# Reading an antibody interface with a SUKH superfamily protein

The starting design is an antibody Fv, a pair of heavy and light variable domains, modelled against a SUKH superfamily protein from Streptomycetaceae. Every structure and binding effect here comes from calculation, not from experiment.

Target: MSETIEQLSRVLPSSTPGGSKDWASAARKMGIELPRDYREFVDTLGGGYIDGYLYVMEPDCPFEASDLVGFAEERAEALEYLWSSSEDKPGELADAGDRLIAFAMSDNGETAYWLAKAGQAPDEWTIMVNEARGEWWEHYDLSFGQFLLSTLTGELRCEIFSDSFPASPHTFRSFADPSWDE

Starting design: VH: EVQLVESGGGVVQPGRSLRLSCAASGFTVSDYDMHWVRQAPGKGPEWVAVIEKDHGRKHSADSVKGRFTISRDNSFNTLYLQMNSLGPEDTAVYYCARGLPSTGRTSSRHALDFWGQGTLVTVSS VL: QSVLTQPPSVSGAPGQRVTISCTGSSSSSRSYGRIHWYQQLPGRAPKLLIFDNKKRPSGVPDRFSGSKSGTSASLAITGLQTEDEAYYYCQSLDTSIRELVFGGGTKVTVL

Modelled complex:
Amino acid sequence: MSETIEQLSRVLPSSTPGGSKDWASAARKMGIELPRDYREFVDTLGGGYIDGYLYVMEPDCPFEASDLVGFAEERAEALEYLWSSSEDKPGELADAGDRLIAFAMSDNGETAYWLAKAGQAPDEWTIMVNEARGEWWEHYDLSFGQFLLSTLTGELRCEIFSDSFPASPHTFRSFADPSWDE
Amino acid sequence: EVQLVESGGGVVQPGRSLRLSCAASGFTVSDYDMHWVRQAPGKGPEWVAVIEKDHGRKHSADSVKGRFTISRDNSFNTLYLQMNSLGPEDTAVYYCARGLPSTGRTSSRHALDFWGQGTLVTVSS
Amino acid sequence: QSVLTQPPSVSGAPGQRVTISCTGSSSSSRSYGRIHWYQQLPGRAPKLLIFDNKKRPSGVPDRFSGSKSGTSASLAITGLQTEDEAYYYCQSLDTSIRELVFGGGTKVTVL
């Protein structure tokens, strides 16, 4: 387990872990392998709801709306609709084969994506955040784990996210927690 | 305790402008997402616009984009809707409404937990 | 884009149970599948009745309940009373375009 994921485990309060996911199946459904730090986060802490604000999705989630595969597909379709009708693509998607792969969303629709440049190894993907609908994009030259840890510690301030995020003290509820009332 | 009171409605000719106000009491408008929702006679509600608590970001329905602008004045705890280039299709009762606050247990900020009484806008030639 | 479909009317006698369906497109599922319900009495503004599919705000009687399965949601009113005669609207968020969308409404008639 990477040092970044160990630090995240110390920063976020304990919740019910969901156990390991079938990452081979997830990669087949996504058509691409996912970063190691994300896989470690999900297998260790679980996907879940952070600070009453940010949902981090997981594959084969008991909640359809938080299932990584379906969420990423739906966001890609929504972006394509917006770009074909009323909004411009961010400049970071200039090259054929560049992709945005959504993995987290706030309670207001602000969405975090991996920027996967064509041919780039998953562990080298960086982060983009968008205001859900609109042309405000931010790009962070960080991995999933570095981005999440930096925002939770306050070392990085993502201006697109709510002024109330991160919270102090942090809260976390994994999707495996039986207390969900969905 | 929580109150929202709309004003500024009336009868206007097509192509004219109108500004609606919503006076809020019992809470601070900048702590909540604030919305305008309209309801044409005999029809269901139609969402018009939001000004978010975070950064004062604004979004509006495609049907009014470019014509209507939501704003707020935190000193007077008041929400506004500037409506330009009005047409007959804009005839409706206009409500201001408050977004439900988010908690660490739910993410329901797109539900509208309090509505004003509404103000009637009639666009008639 | 998003369309939330409701039956135009339902009716029941006092004391009976009525249900109102709300069926959404794929856009409704992108709002985390969450449906909100409003009651609108004649001449009044809508009032939040159910949020997040099944949660009741303070002051809403437990004879009002909500549920959701897949793309379809339901509002149930048990122990129907004459004051329940109203229009009922479902609402969700279209996450593609970040617009709130309402159903066309269901008139509940108490016989």
């Amino acid at each position: 387990m990477s040092e970044t994921i160990e630090q995240l485990s110390r920063v976020l309060p304990s919740s019910t872990p969901g156990g390991s996911k079938d990452w081979a199946s997830a990669a087949r459904k996504m058509g691409i392998e996912l970063p190691r730090d994300y896989r470690e986060f999900v297998d260790t802490l679980g996907g879940g709801y952070i600070d009453g604000y940010l949902y981090v999705m997981e594959p084969d989630c008991p909640f359809e709306a938080s299932d990584l595969v379906g969420f990423a597909e739906e966001r890609a379709e929504a972006l394509e609709y917006l770009w074909s009708s009323s909004e411009d693509k961010p400049g970071e998607l200039a090259d054929a084969g560049d992709r945005l792969i959504a993995f987290a969303m706030s309670d207001n629709g602000e969405t975090a994506y991996w920027l996967a440049k064509a041919g780039q190894a998953p562990d080298e993907w960086t982060i983009m955040v968008n205001e859900a609908r609109g042309e405000w994009w931010e790009h962070y030259d960080l991995s999933f784990g570095q981005f999440l840890l930096s925002t939770l510690t306050g070392e990085l301030r993502c201006e697109i996210f709510s002024d109330s995020f991160p919270a102090s003290p942090h809260t976390f509820r994994s999707f495996a927690d039986p207390s969900w009332d969905e | 305790e929580v109150q929202l009171v709309e004003s500024g409605g009336g009868v206007v000719q097509p192509g004219r402008s109108l500004r609606l106000s919503c006076a809020a009491s019992g809470f601070t408008v900048s702590d909540y997402d604030m919305h305008w929702v309209r309801q044409a006679p005999g029809k269901g509600p139609e969402w018009v616009a939001v000004i978010e608590k975070d950064h004062g970001r604004k979004h509006s329905a495609d049907s009014v984009k470019g014509r209507f602008t939501i704003s707020r004045d935190n000193s007077f705890n008041t929400l506004y809707l500037q409506m330009n280039s009005l047409g007959p299709e804009d005839t409706a009762v206009y409500y201001c409404a408050r977004g439900l606050p988010s908690t660490g247990r739910t993410s329901s900020r797109h539900a509208l937990d309090f509505w004003g009484q509404g103000t009637l806008v009639t666009v008639s030639s | 884009q998003s369309v939330l479909t409701q039956p135009p009317s339902v009716s029941g006698a006092p004391g009976q149970r009525v249900t109102i369906s709300c069926t959404g497109s794929s856009s409704s599922s992108r709002s985390y599948g969450r449906i909100h319900w409003y009651q609108q009495l004649p001449g009044r503004a809508p009032k939040l009745l159910i949020f997040d599919n099944k949660k009741r705000p303070s002051g809403v009687p437990d004879r009002f309940s909500g549920s959701k399965s897949g793309t379809s949601a339901s509002l149930a009113i048990t122990g129907l009373q004459t004051e329940d005669e109203a229009y009922y609207y479902c609402q969700s968020l279209d996450t593609s375009i970040r617009e709130l969308v309402f159903g066309g409404g269901t008139k509940v008639t108490v016989l």

Residues are numbered sequentially along each chain, not by an antibody scheme.

Several antibody loops converge on target N108, a loop residue that hydrogen-bonds with heavy E52, heavy H110 and light R98. Around it, antibody arginines pair with target D107, E110 and E131, while light CDR3 rests against a helix carrying target A78, Y81 and L82. Each design adds a mutation to the template, meaning the best design so far.

## The arginines of the CDR3 loops

What does light R98→D do in CDR3?

Prediction: It is strongly disfavored by the calculation. The arginine forms a salt bridge with target E110 and hydrogen-bonds to target N108 and the E131 backbone. Aspartate is shorter and probably repelled by this acidic patch, though the variant cannot be placed reliably.

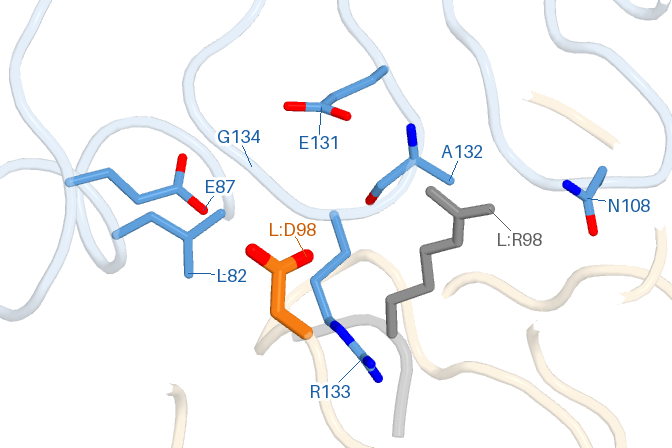
Light R98→D near target N108, E131 and A132, with the old side chain gray, the new one orange and target residues blue. Throughout, dashed lines are the polar contacts of just the one model drawn; the text goes by what most predictions agree on, which may be fewer bonds.

How does heavy R109→E fare in the other CDR3?

Prediction: This design is expected to bind worse. The arginine pairs with target D107 and lies against target N108. Glutamate would plausibly set one acid against another, but its modelled position is too uncertain to confirm that.

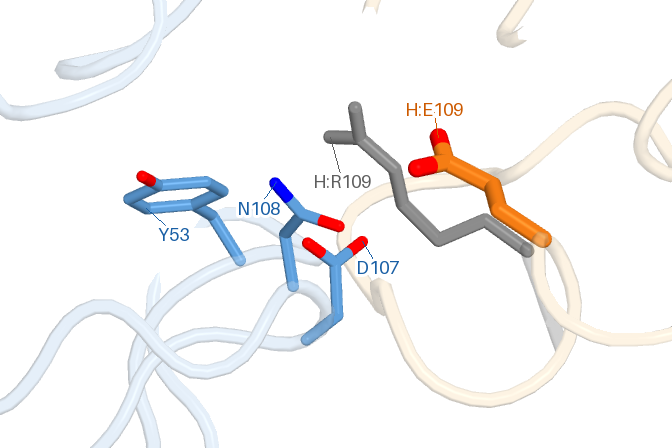
Heavy R109→E, laid onto the earlier pose, beside target D107 and N108.

## From the light-chain rim to the polar center

What about light Y32→P in CDR1?

Prediction: The mutation is expected to help, and this design becomes the template. Neither residue holds a lasting contact with the target. Elsewhere, light T95 settles against target M105, while some contacts disappear, including light S96 with target A78. Proline may restrict the loop's shape usefully, but the contacts offer no direct explanation.

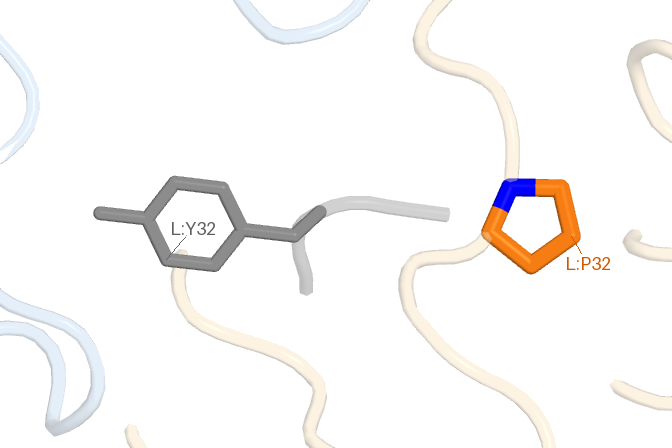
Light Y32→P, with the old binder laid onto the new pose and no target residue close enough to draw.

What follows from heavy E52→Q in CDR2?

Prediction: Binding is predicted to weaken. Glutamine keeps the hydrogen bond to target N108 and removes a negative charge close to target E110. However, heavy R57 changes its contacts and loses its salt bridge to target E131. The glutamate may help position that arginine, so an apparent charge conflict needs judging alongside its neighbors.

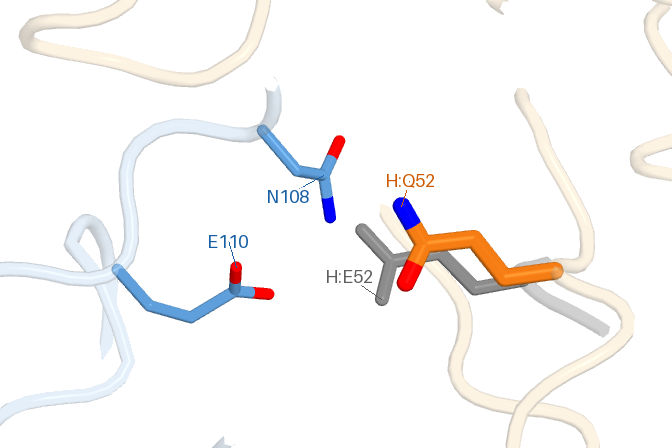
Heavy E52→Q beside target N108 and E110.

How does light S96→F play out in CDR3?

Prediction: The calculation strongly favors it, and it joins light P32 in the template. Serine only grazes the target helix. Phenylalanine lies across target E74, E77 and A78, and its backbone hydrogen-bonds to target R75. The ring probably benefits from covering the alanine and the glutamates' carbon stems: even an acidic helix offers nonpolar surface.

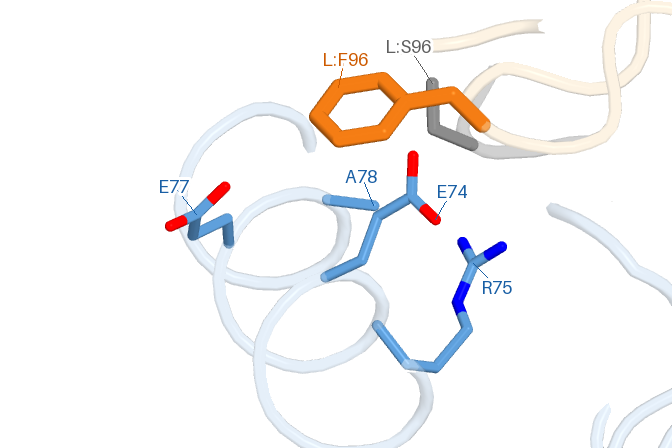
Light S96→F with target E74, R75, E77 and A78.

What happens with light R98→M?

Prediction: It is expected to hurt. In this template, the arginine hydrogen-bonds to target N108 and rests on target A132 and R133. Methionine keeps that packing and adds a backbone hydrogen bond to target R133, but the bond to N108 goes and the antibody shifts. Together with the aspartate result, this suggests the site needs both reach and a hydrogen-bond donor.

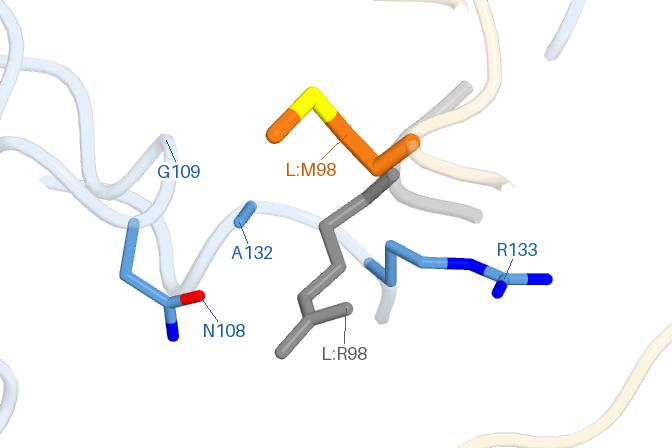
Light R98→M among target N108, G109, A132 and R133.

## Heavy CDR3 and the periphery

Does heavy R109→A change the picture?

Prediction: The design is predicted to bind worse. Here the arginine leans on target N108 without its earlier salt bridge, and alanine is too short to replace that contact. Heavy E52 also loses its hydrogen bond to target N108. Both replacements at this position may therefore suffer from poorer packing, beyond any charge effect.

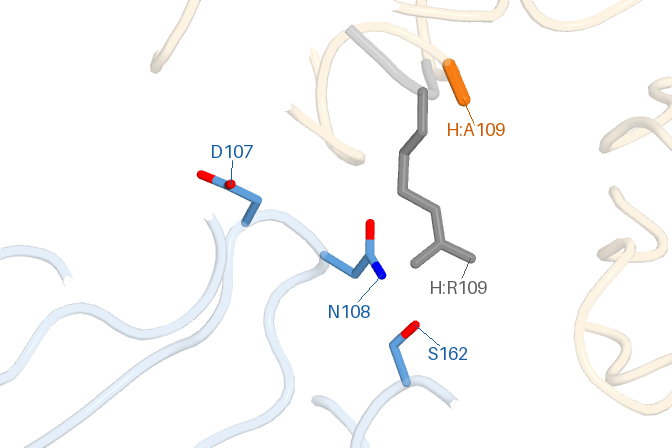
Heavy R109→A near target D107, N108 and S162.

What does heavy G104→S do in the same loop?

Prediction: Computed binding is essentially unchanged, so the template stays. Glycine skims target D51, G52 and S164, while serine makes a backbone-to-backbone hydrogen bond with target G52. A new bond may bring little when it merely replaces one to water.

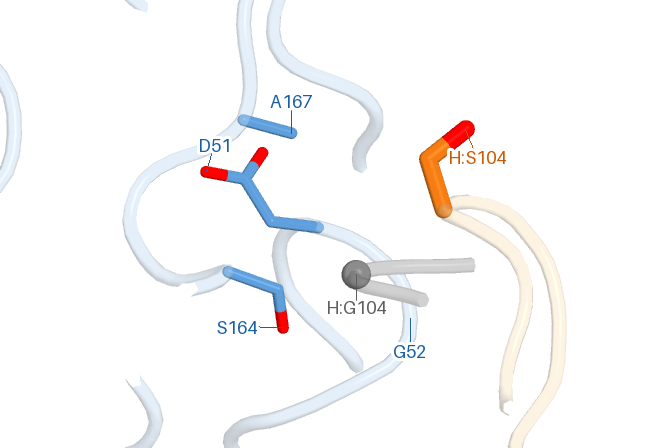
Heavy G104→S beside target D51, G52 and S164.

And light S31→L, over in CDR1?

Prediction: The calculation disfavors it. Serine brushes target A65, and leucine finds no stable partner. A hydrophobic side chain with nothing to cover may be a liability, although such faint contacts leave the cause unclear.

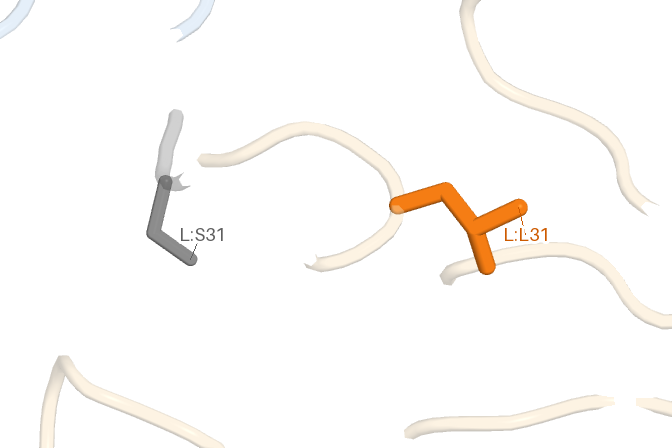
Light S31→L, with the old binder laid onto the new pose and no target residue within drawing range.

How does heavy R105→K compare in CDR3?

Prediction: It is expected to bind about as well, and is not carried forward. Arginine only just reaches target D51, G52 and T171, and lysine only just reaches G52. Exchanging one flexible positive side chain for another seems to matter little at this loose edge.

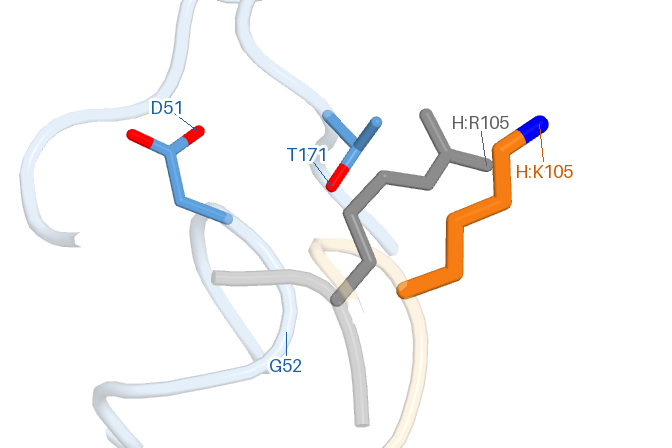
Heavy R105→K near target D51, G52 and T171.

## Around target N108 and E110

What comes of heavy H110→Y in CDR3?

Prediction: Binding is predicted to weaken sharply. Histidine both presses against target N108 and hydrogen-bonds to it; tyrosine keeps only the packing. Heavy E52 loses its bond to target N108 too, as does heavy H55 to the target E159 backbone. The larger ring probably disrupts a closely fitted polar network.

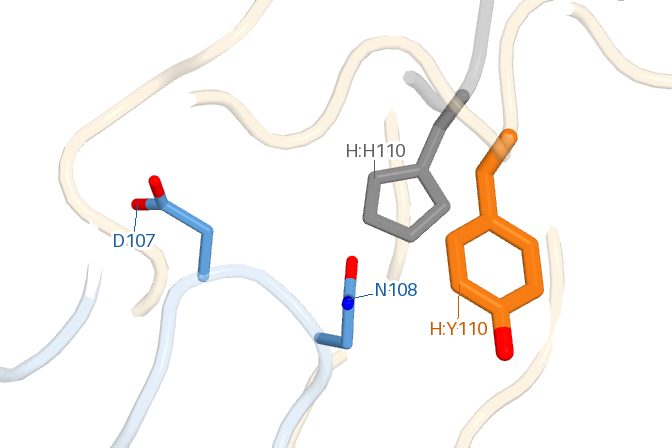
Heavy H110→Y with target D107 and N108.

What is the effect of light L93→I in CDR3?

Prediction: This mutation is expected to hurt. Leucine sits against target N108, which isoleucine hardly reaches, and light F96 trades target E77 for F71 and R75. The two side chains are the same size, so the position of the branch is the likely cause.

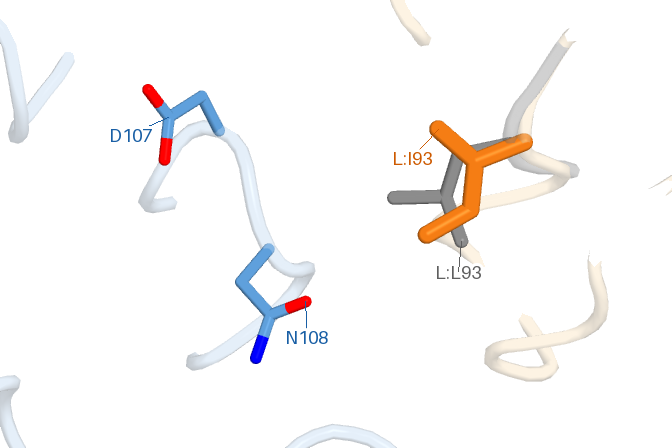
Light L93→I beside target D107 and N108.

Where does heavy R57→K in CDR2 leave the design?

Prediction: The calculation is roughly indifferent, and the template keeps arginine. Lysine preserves the salt bridge to target E110 and the packing against target E131 and W136, while dropping a hydrogen bond to the target I160 backbone. A long, positive side chain appears sufficient.

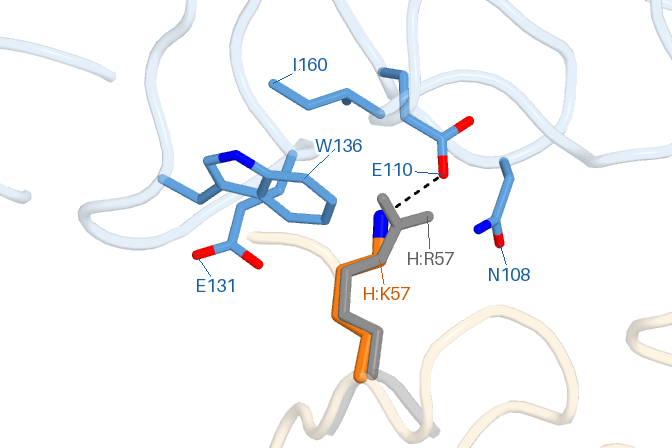
Heavy R57→K among target E110, E131, W136 and I160.

How about light T95→I in CDR3?

Prediction: It is predicted to bind worse. Threonine touches target M105, and its backbone hydrogen-bonds to target R75. Isoleucine adds contacts with target N108 and G109 but loses that bond. The antibody moves, and heavy H110 and light L93 no longer pack against target N108, suggesting that the extra bulk displaces useful neighbors.

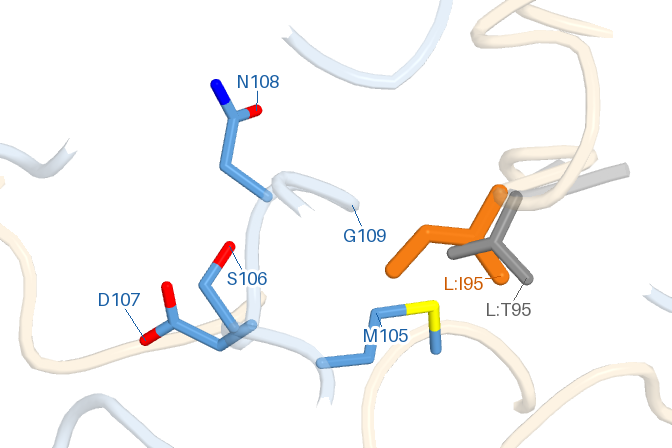
Light T95→I with target M105, N108 and G109.

## The light chain's polar flanks

What does light R34→Y bring to CDR1?

Prediction: It is heavily disfavored by the calculation. Arginine makes only glancing contact with target E182, tyrosine makes no lasting contact, and the binding pose changes. Losing a positive charge near an acidic target may contribute, but the direct contacts do not explain so large an effect.

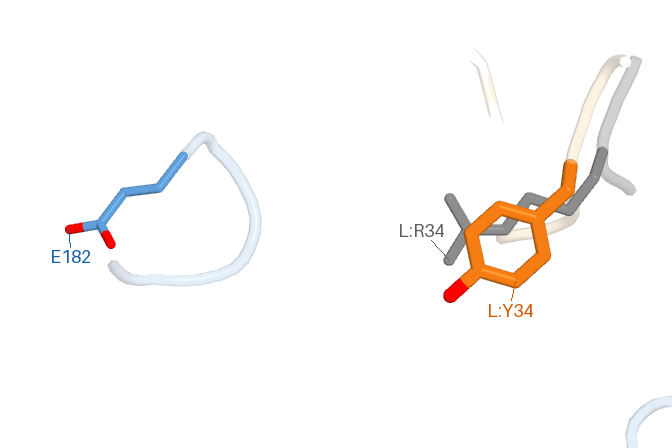
Light R34→Y near target E182.

How does light N53→Q fare in CDR2?

Prediction: No real change in binding is expected, and the template is kept. Asparagine's faint contact with target E182 disappears with glutamine. New contacts elsewhere, heavy S107 with target D107 and light F96 with target Y81, bring no evident net gain.

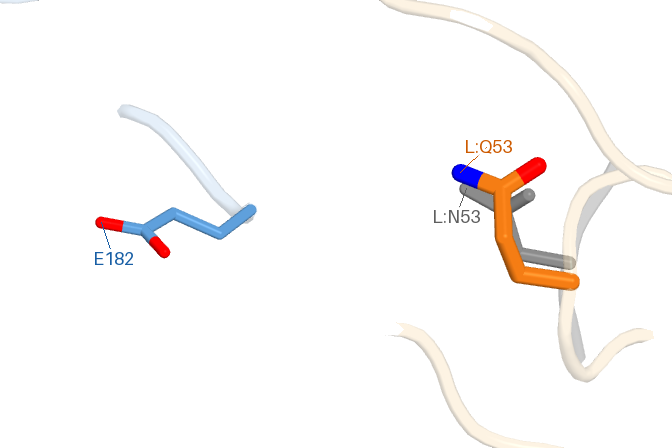
Light N53→Q near target E182.

What happens with light E99→Y in CDR3?

Prediction: This design is predicted to bind much worse. Glutamate forms a salt bridge with target R133, whereas tyrosine finds no steady partner. Light R30 and F96 also lose their packing on target E74. Breaking the charge pair probably loosens this side of the interface.

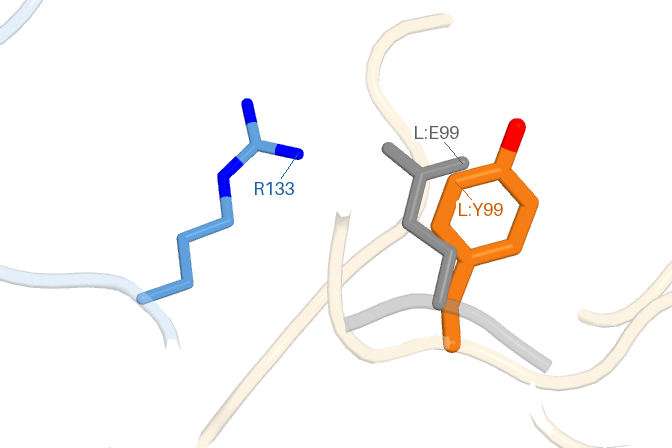
Light E99→Y beside target R133.

## What this target asks of a binder

The best design overall carries light Y32→P + light S96→F and is predicted to bind far better than the start, with a confidently modelled interface.

Final design: VH: EVQLVESGGGVVQPGRSLRLSCAASGFTVSDYDMHWVRQAPGKGPEWVAVIEKDHGRKHSADSVKGRFTISRDNSFNTLYLQMNSLGPEDTAVYYCARGLPSTGRTSSRHALDFWGQGTLVTVSS VL: QSVLTQPPSVSGAPGQRVTISCTGSSSSSRSPGRIHWYQQLPGRAPKLLIFDNKKRPSGVPDRFSGSKSGTSASLAITGLQTEDEAYYYCQSLDTFIRELVFGGGTKVTVL

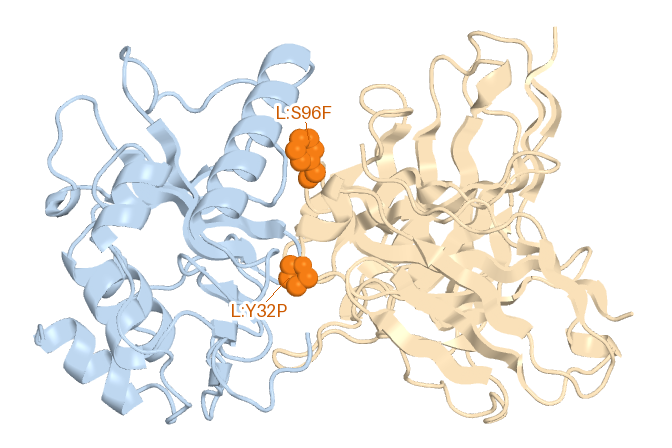
The whole final complex, with the target pale blue, the binder pale orange and the side chains of light P32 and F96 as orange spheres.

The predictions favor an aromatic side chain at light 96, covering the target helix at E74, E77 and A78, and proline at light 32, which seems to act indirectly. Around target N108, they favor keeping a precise fit: hydrogen bonds from heavy E52, heavy H110 and light R98, packing from heavy R109 and light L93, and a compact threonine at light 95.

They also favor matching charges, with an acid at light 99 for target R133 and either arginine or lysine at heavy 57 for target E110. Light R34 is worth retaining despite its sparse contacts, while heavy 104, heavy 105 and light 53 tolerate the modest changes tried.

The calculations argue against acids at light 98 or heavy 109, against reshaping the side chains around target N108, and against adding bulk where there is no target surface to cover.